User: My target is a DUF2283 domain-containing protein from a Caldilineaceae bacterium: MKIEFDQVADAIYIRLKDGDVFDTRDVGTGVFVDVDEQDEPIGIEILNASKRFTIQDLTRFTFDFVQTPATVA
My starting binder is this nanobody: QVQLQESGGGLVQPGGSLRLSCAASGRDVSNYRMSWFRQAPGKEREFVATAGGRDGKTFYADSVQGRFTVSRDNAKNTVYLQMNSLKPEDTAVYYCAIRDDSSKELFHYYWGQGTQVTVSS

Computed backbone of the complex, before any changes:
């Protein structure tokens, strides 16, 4: 998974997996999903990124696992 | 390797119209989303409009909604921007762009050279 910010286009791209883009779905409001021939998502493009996110949002990344507490037998 | 060439810019009075063209070469662009951006002097480049590839969908910046229309002619490998009811704040260099995903390493916009639009009395 790779996240790219193109400062000239003011766009974020989130590459979810490798694959050839077959089509692009418009979600609305400048968000687009690239899909393969099986309609599975390959990537997400977000336009107008500087209008939606602060610089801190764009330069900070956190990955959290949400876990269910284990039950003691 | 895709190459983009914009044309159709010029000087126009407020309320006038222009039609910009973006001719693509080096690749068939019919299935790719193609977009228009603009850059006014001293400002950052901003999104204007996009023409979808296979889905045919369009999307417009709020500042141009209802006044600009993007279209494409796949037989000519060309995308158009019809600009109506032009205002002085539309004055900018207009760039055509394609997001080329043929390289599996990176997604990048490729840009044309731009065409100047000036809206002035």
Numbering each chain sequentially, how does it sit?

Expert: The structures and binding outcomes here all come from computation, not experiment. The binder lies across the target's strands. Its R33 and R99 form salt bridges with target E45, and R99 also pairs with target D34. CDR2 covers target F22, D23 and F32, while framework residues meet target V8, A9 and L47. This design is our first reference, the one to beat.

User: Binder R54 touches target F22 and D23, F59 touches target T29 and G30, and D101 touches target V21. Do R54N, F59L and D101I give better predicted affinity?

Expert: No, about equal, so the reference stays. N54 keeps a hydrogen bond to the target's F22 backbone, L59 shifts to target F32, and I101 adds target Y13. Lost and gained packing may cancel.

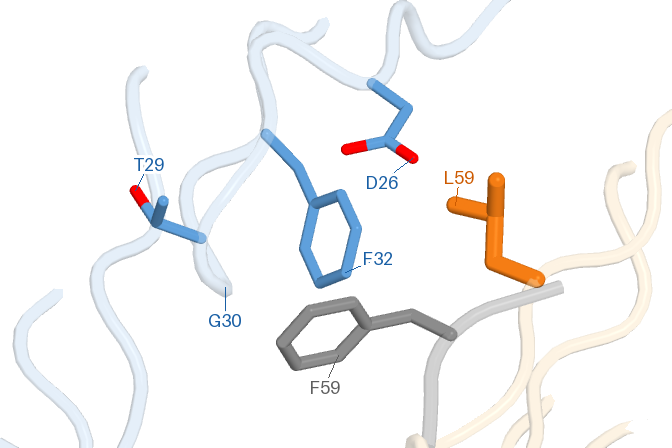
F59L near target D26, T29, G30 and F32, with the old side chain gray, the new orange and the target blue. Each close-up shows one of several predicted models, with close polar atoms joined by dashes; the text goes by what most predictions agree on, which may be fewer bonds.

User: Do Y32S, D101A, S102D and H108R enhance predicted binding? Of these binder residues, only D101 has a steady contact, with target V21.

Expert: No, it is essentially unaltered. None of the new side chains engages steadily, though binder L106 and F107 pick up target K2 and E4. The aspartate at 101 seems dispensable.

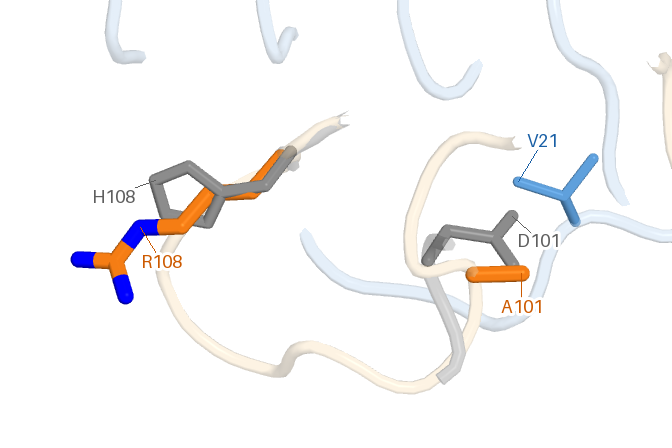
D101A and H108R, with target V21.

User: Binder G52 has no steady partner, D101 meets target V21, L106 grazes target K2 and E4, and F107 rests on target Y13 and R15. Is predicted binding lost with G52L, D101N, L106G and F107Y?

Expert: No, it's gained, and this candidate becomes the reference. L52 packs on target F32, N101 pairs backbones with target V21, and G106 makes little contact. Y107 hydrogen-bonds to target E4 and E45. Added hydrophobic packing and less negative charge beside an acidic surface may help, but no swap is isolated.

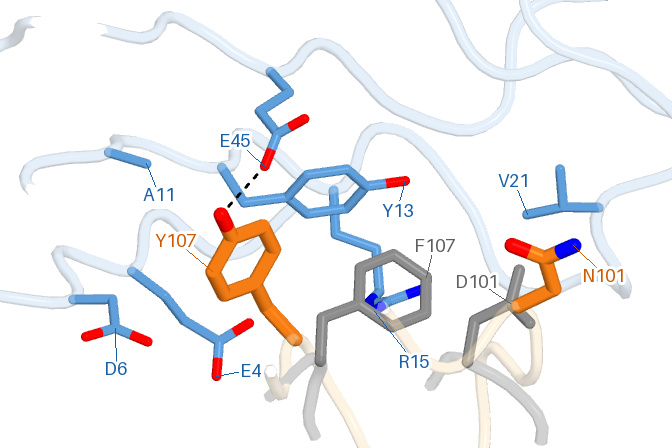
F107Y and D101N near target E4, Y13, V21 and E45.

User: Up, down or flat after K57G, G106W, Y107N and Y109D? Binder K57 and G106 only brush the target, while Y107 and Y109 bond to target E45 and pack on its Y13 and A9, respectively.

Expert: Predicted binding is down, and the candidate has no reliable docking arrangement. Removing both rings and putting an acid near target E45 are plausible causes.

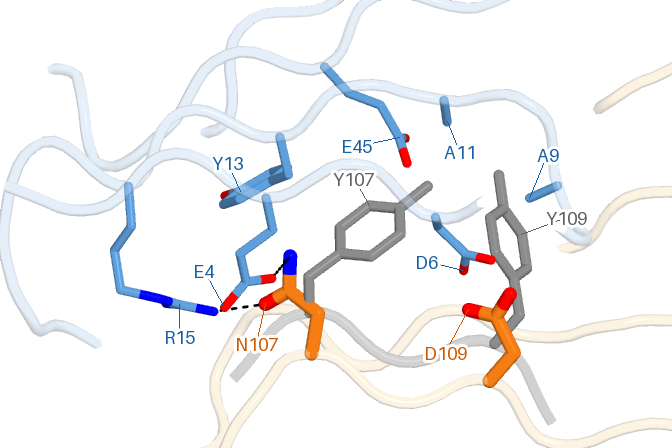
Y107N and Y109D near target A9, Y13 and E45.

User: Keep, cut or indifferent on L52Q, R99W and S102Y? Binder L52 covers target F32, R99 bridges target D34 and E45, and S102 skims target D20.

Expert: Cut; predicted binding worsens, and the candidate cannot be placed confidently. Tryptophan cannot supply arginine's salt bridges, which may explain it, though the other swaps could contribute.

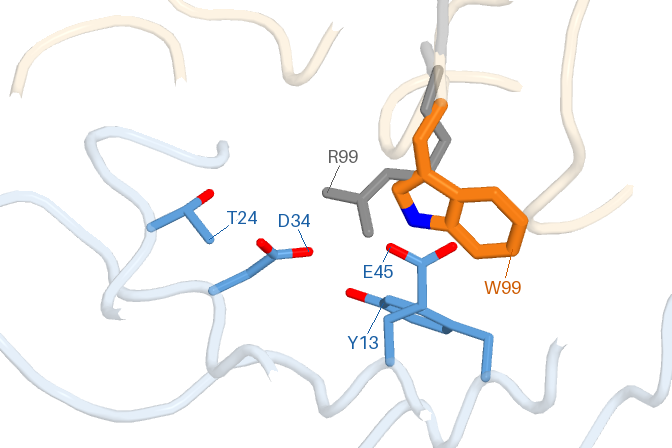
R99W near target Y13, D34 and E45.

User: Binder Y107 packs on target E4, Y13 and E45, and hydrogen-bonds to E45. Does Y107F alone improve predicted affinity?

Expert: No, it's about equal, so tyrosine stays. Phenylalanine loses that bond but keeps the packing and adds target D6 and A11. The ring appears to matter more than the hydroxyl.

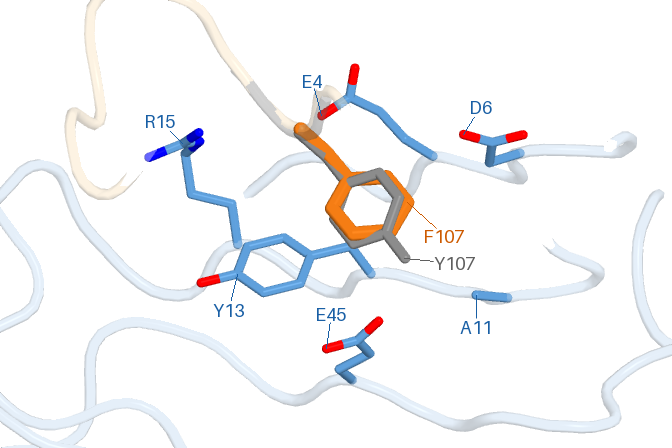
Y107F near target E4, D6, A11, Y13 and E45.

User: Binder R33, R99 and Y109 all bond to target E45. Does a candidate with R33K, R99Y and Y109V enhance predicted binding?

Expert: No, it reduces it. K33 preserves its salt bridge, but Y99 merely rests against target E45, and V109 hardly reaches target D6 and A9. The missing polar bonds at 99 and 109 are the likelier cost.

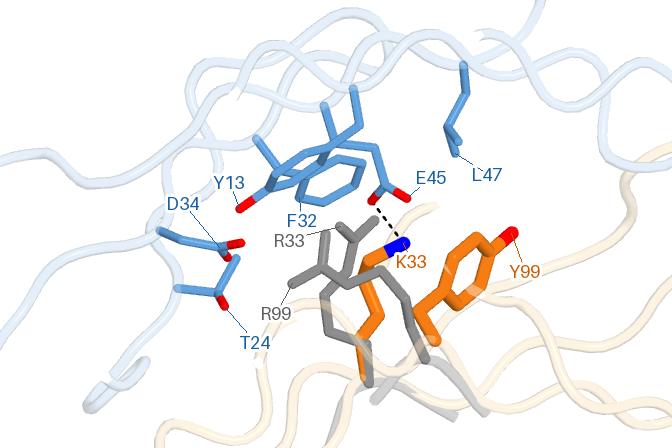
R33K and R99Y near target F32, D34 and E45.

User: Binder R33 packs on target F32 and bridges to target E45. Is predicted binding lost with R33P?

Expert: No, it's gained, making this the reference. P33 packs on target T24. Binder N31, D55 and N101 gain hydrogen bonds to target V21, D23 and R15, respectively, and a charge repulsion between D55 and target D23 disappears. A compact, rigid residue may let the loops settle better, outweighing the lost salt bridge.

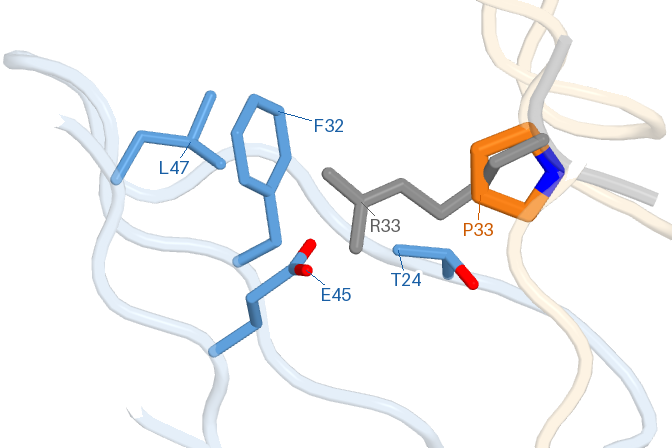
R33P near target T24, F32 and E45.

User: Up, down or flat after R54S, F59Q and N101M? Binder R54 grips target F22 and D23, F59 spans target T29, G30, F32 and L47, and N101 bonds to target Y13 and R15.

Expert: Down, in the predictions. S54 bonds to target D23 but loses F22, Q59 loses target L47, and M101 offers only packing. Binder N31, D55 and S103 also lose hydrogen bonds, suggesting a wider loosening.

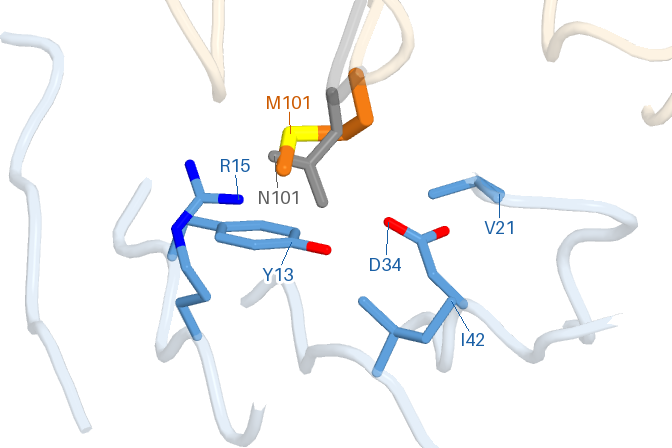
N101M near target Y13, R15 and V21.

User: Binder S103 hydrogen-bonds to target D20. Give me a call on S103R: keep, cut or indifferent?

Expert: Indifferent; predicted binding is flat, so serine stays. Arginine packs on target G19 and forms a salt bridge with target D20, perhaps trading one polar link for another of similar worth.

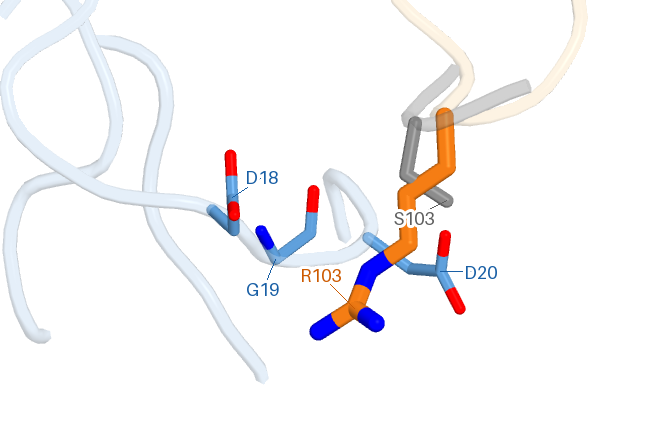
S103R near target D18, G19 and D20.

User: Binder N31 bonds to the target's V21 backbone, K57 grazes target D26, and D100 has no steady partner. Do N31L, K57S and D100T give better predicted affinity?

Expert: Yes, and all three enter the reference. L31 only brushes target V21, F22 and T24, while S57 and T100 make no lasting contact. The contacts don't explain the gain.

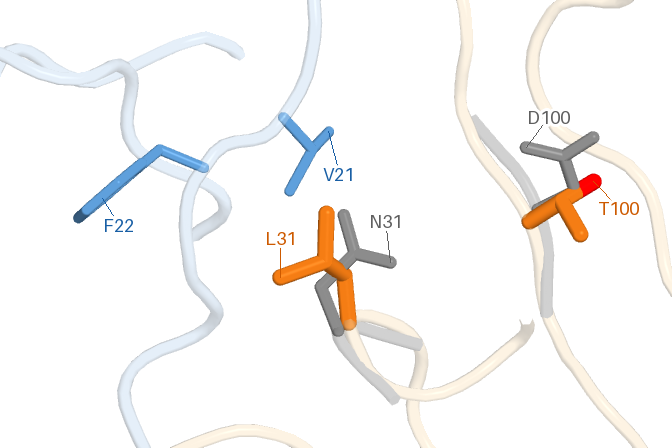
N31L and D100T, with target V21 and F22.

User: Do F59Y, R99H and Y109R enhance predicted binding? Binder F59 covers the patch around target F32, R99 bridges target D34 and E45, and Y109 holds target A9 and E45.

Expert: No, they reduce it sharply. Y59 loses target L47, and H99 makes hydrogen bonds in place of salt bridges. R109 does pair with target D6 and E45, but positive charge there may not substitute for it at 99.

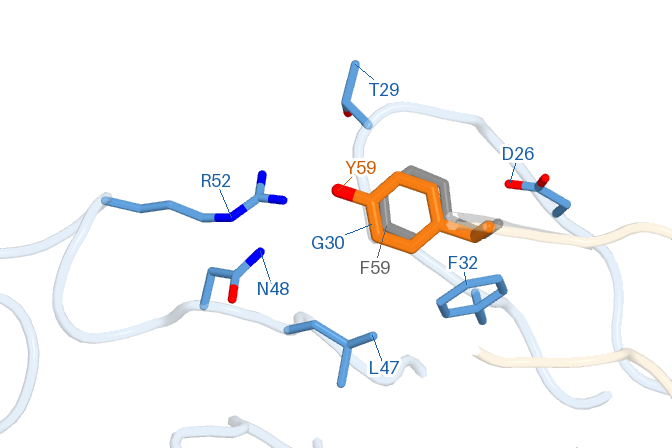
F59Y near target T29, G30, F32 and L47.

User: With those same contacts at binder F59 and R99, and S102 skimming target R15 and D20, is predicted binding lost with F59I, R99K and S102L?

Expert: Yes, it declines steeply, leaving no trustworthy docked structure. Lysine keeps the charge, so arginine's forked tip may be needed to span both acids. Losing the ring at 59 or adding leucine at 102 could also be responsible.

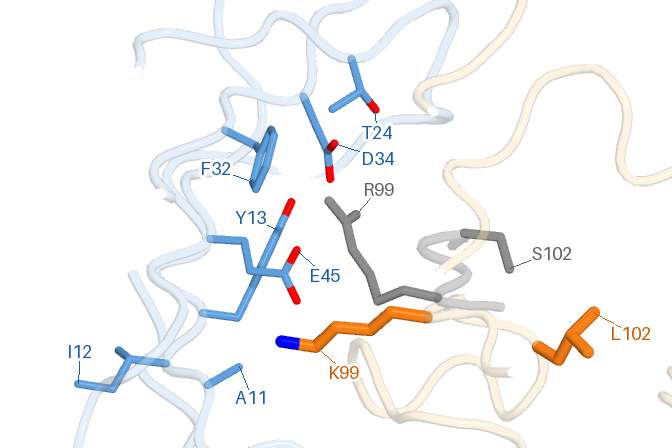
R99K and S102L laid onto the earlier design's pose, near target Y13, D34 and E45.

User: Binder S57 has no steady contact. Up, down or flat after S57R?

Expert: Predicted binding is flat, and serine stays. Arginine only grazes target D26, probably too loosely for the opposite charges to help.

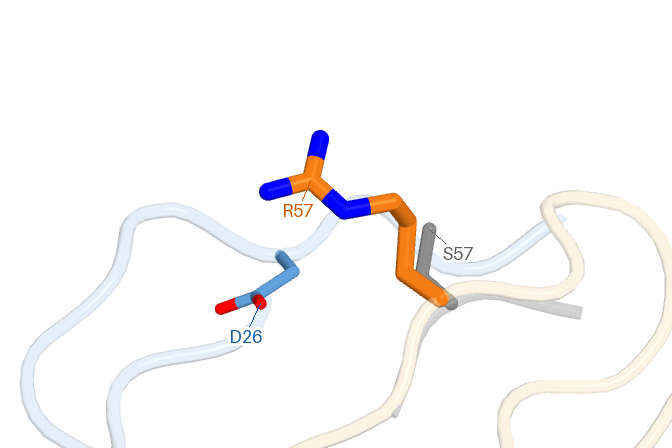
S57R near target D26.

User: Keep, cut or indifferent on L31T, R54Y and F59A? Binder L31 brushes target V21, R54 bonds to the target's F22 backbone, and F59 covers target T29, G30, F32 and L47.

Expert: Cut; predicted binding worsens. T31 makes no steady contact, Y54 packs without the hydrogen bond, and A59 retains only target F32. Thinner coverage of that patch probably contributes.

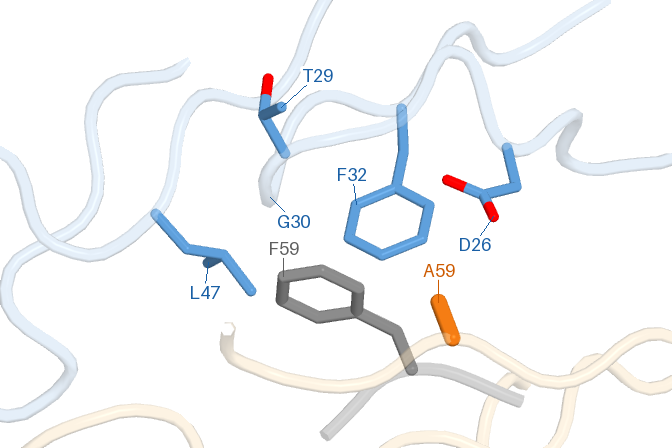
F59A near target T29, G30, F32 and L47.

User: Binder T50 touches target F32, L52 packs on target T24, D26 and F32, and S102 skims target R15 and D20. Do T50H, L52G and S102E improve predicted affinity?

Expert: No, it's poorer. H50 still meets target F32, but G52 and E102 hold nothing steadily. Losing leucine's packing is the likeliest cause.

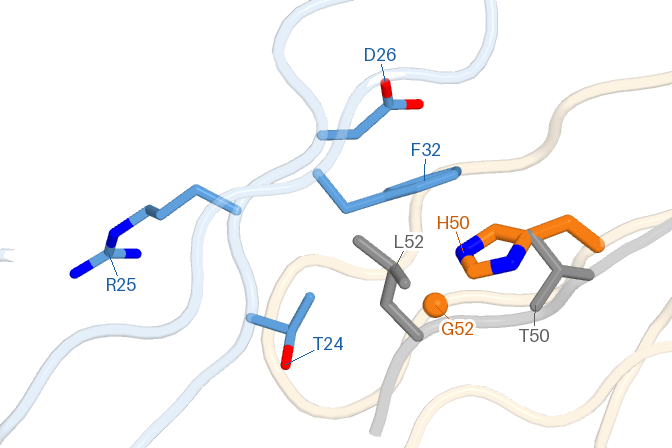
L52G and T50H near target T24, D26 and F32.

User: Binder D55 has no steady partner, S102 skims target R15 and D20, and S103 bonds to target D20. Do D55Q, S102D and S103R enhance predicted binding?

Expert: Yes, and this becomes the reference. Q55 hydrogen-bonds to target R25, R103 bridges to target D20, and D102 has no steady contact. Since S103R alone is flat, Q55 or the combination may account for the gain.

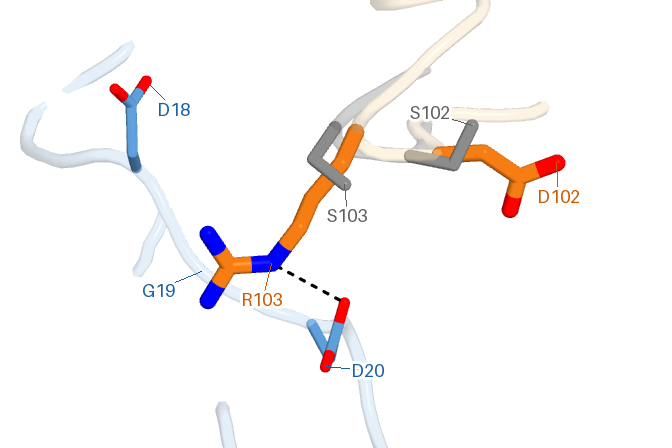
S103R and S102D near target D18, G19 and D20.

User: Which design is best overall?

Expert: That latest reference. Its predicted binding is far better than the start's, though its interface is modelled with only moderate confidence.
Its sequence is: QVQLQESGGGLVQPGGSLRLSCAASGRDVSLYPMSWFRQAPGKEREFVATALGRQGSTFYADSVQGRFTVSRDNAKNTVYLQMNSLKPEDTAVYYCAIRTNDRKEGYHYYWGQGTQVTVSS

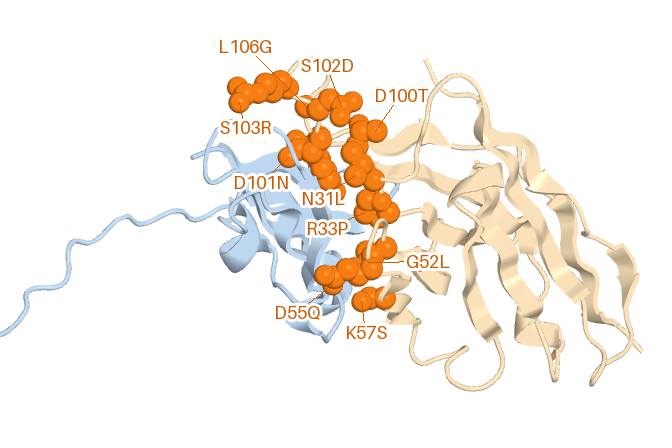
The final complex, with the target pale blue, the binder pale orange and side chains that differ from the start as orange spheres.

User: What does this target want from a binder?

Expert: The predictions favor arginine at binder 99, spanning target D34 and E45, supported by Y109 and an aromatic ring at 107. They favor hydrophobic cover around target F32 from binder L52 and F59, and proline over arginine at 33. Binder R54, Q55, N101 and R103 supply polar bonds around the edges, while the framework packs on target V8, A9 and L47.

They disfavor replacing binder R99, even with lysine, replacing Y109, or stripping the packing at 52 and 59, although that evidence comes from combined swaps. Simply adding arginine near a target acid, as at binder 57 or 103, brings no predicted gain alone.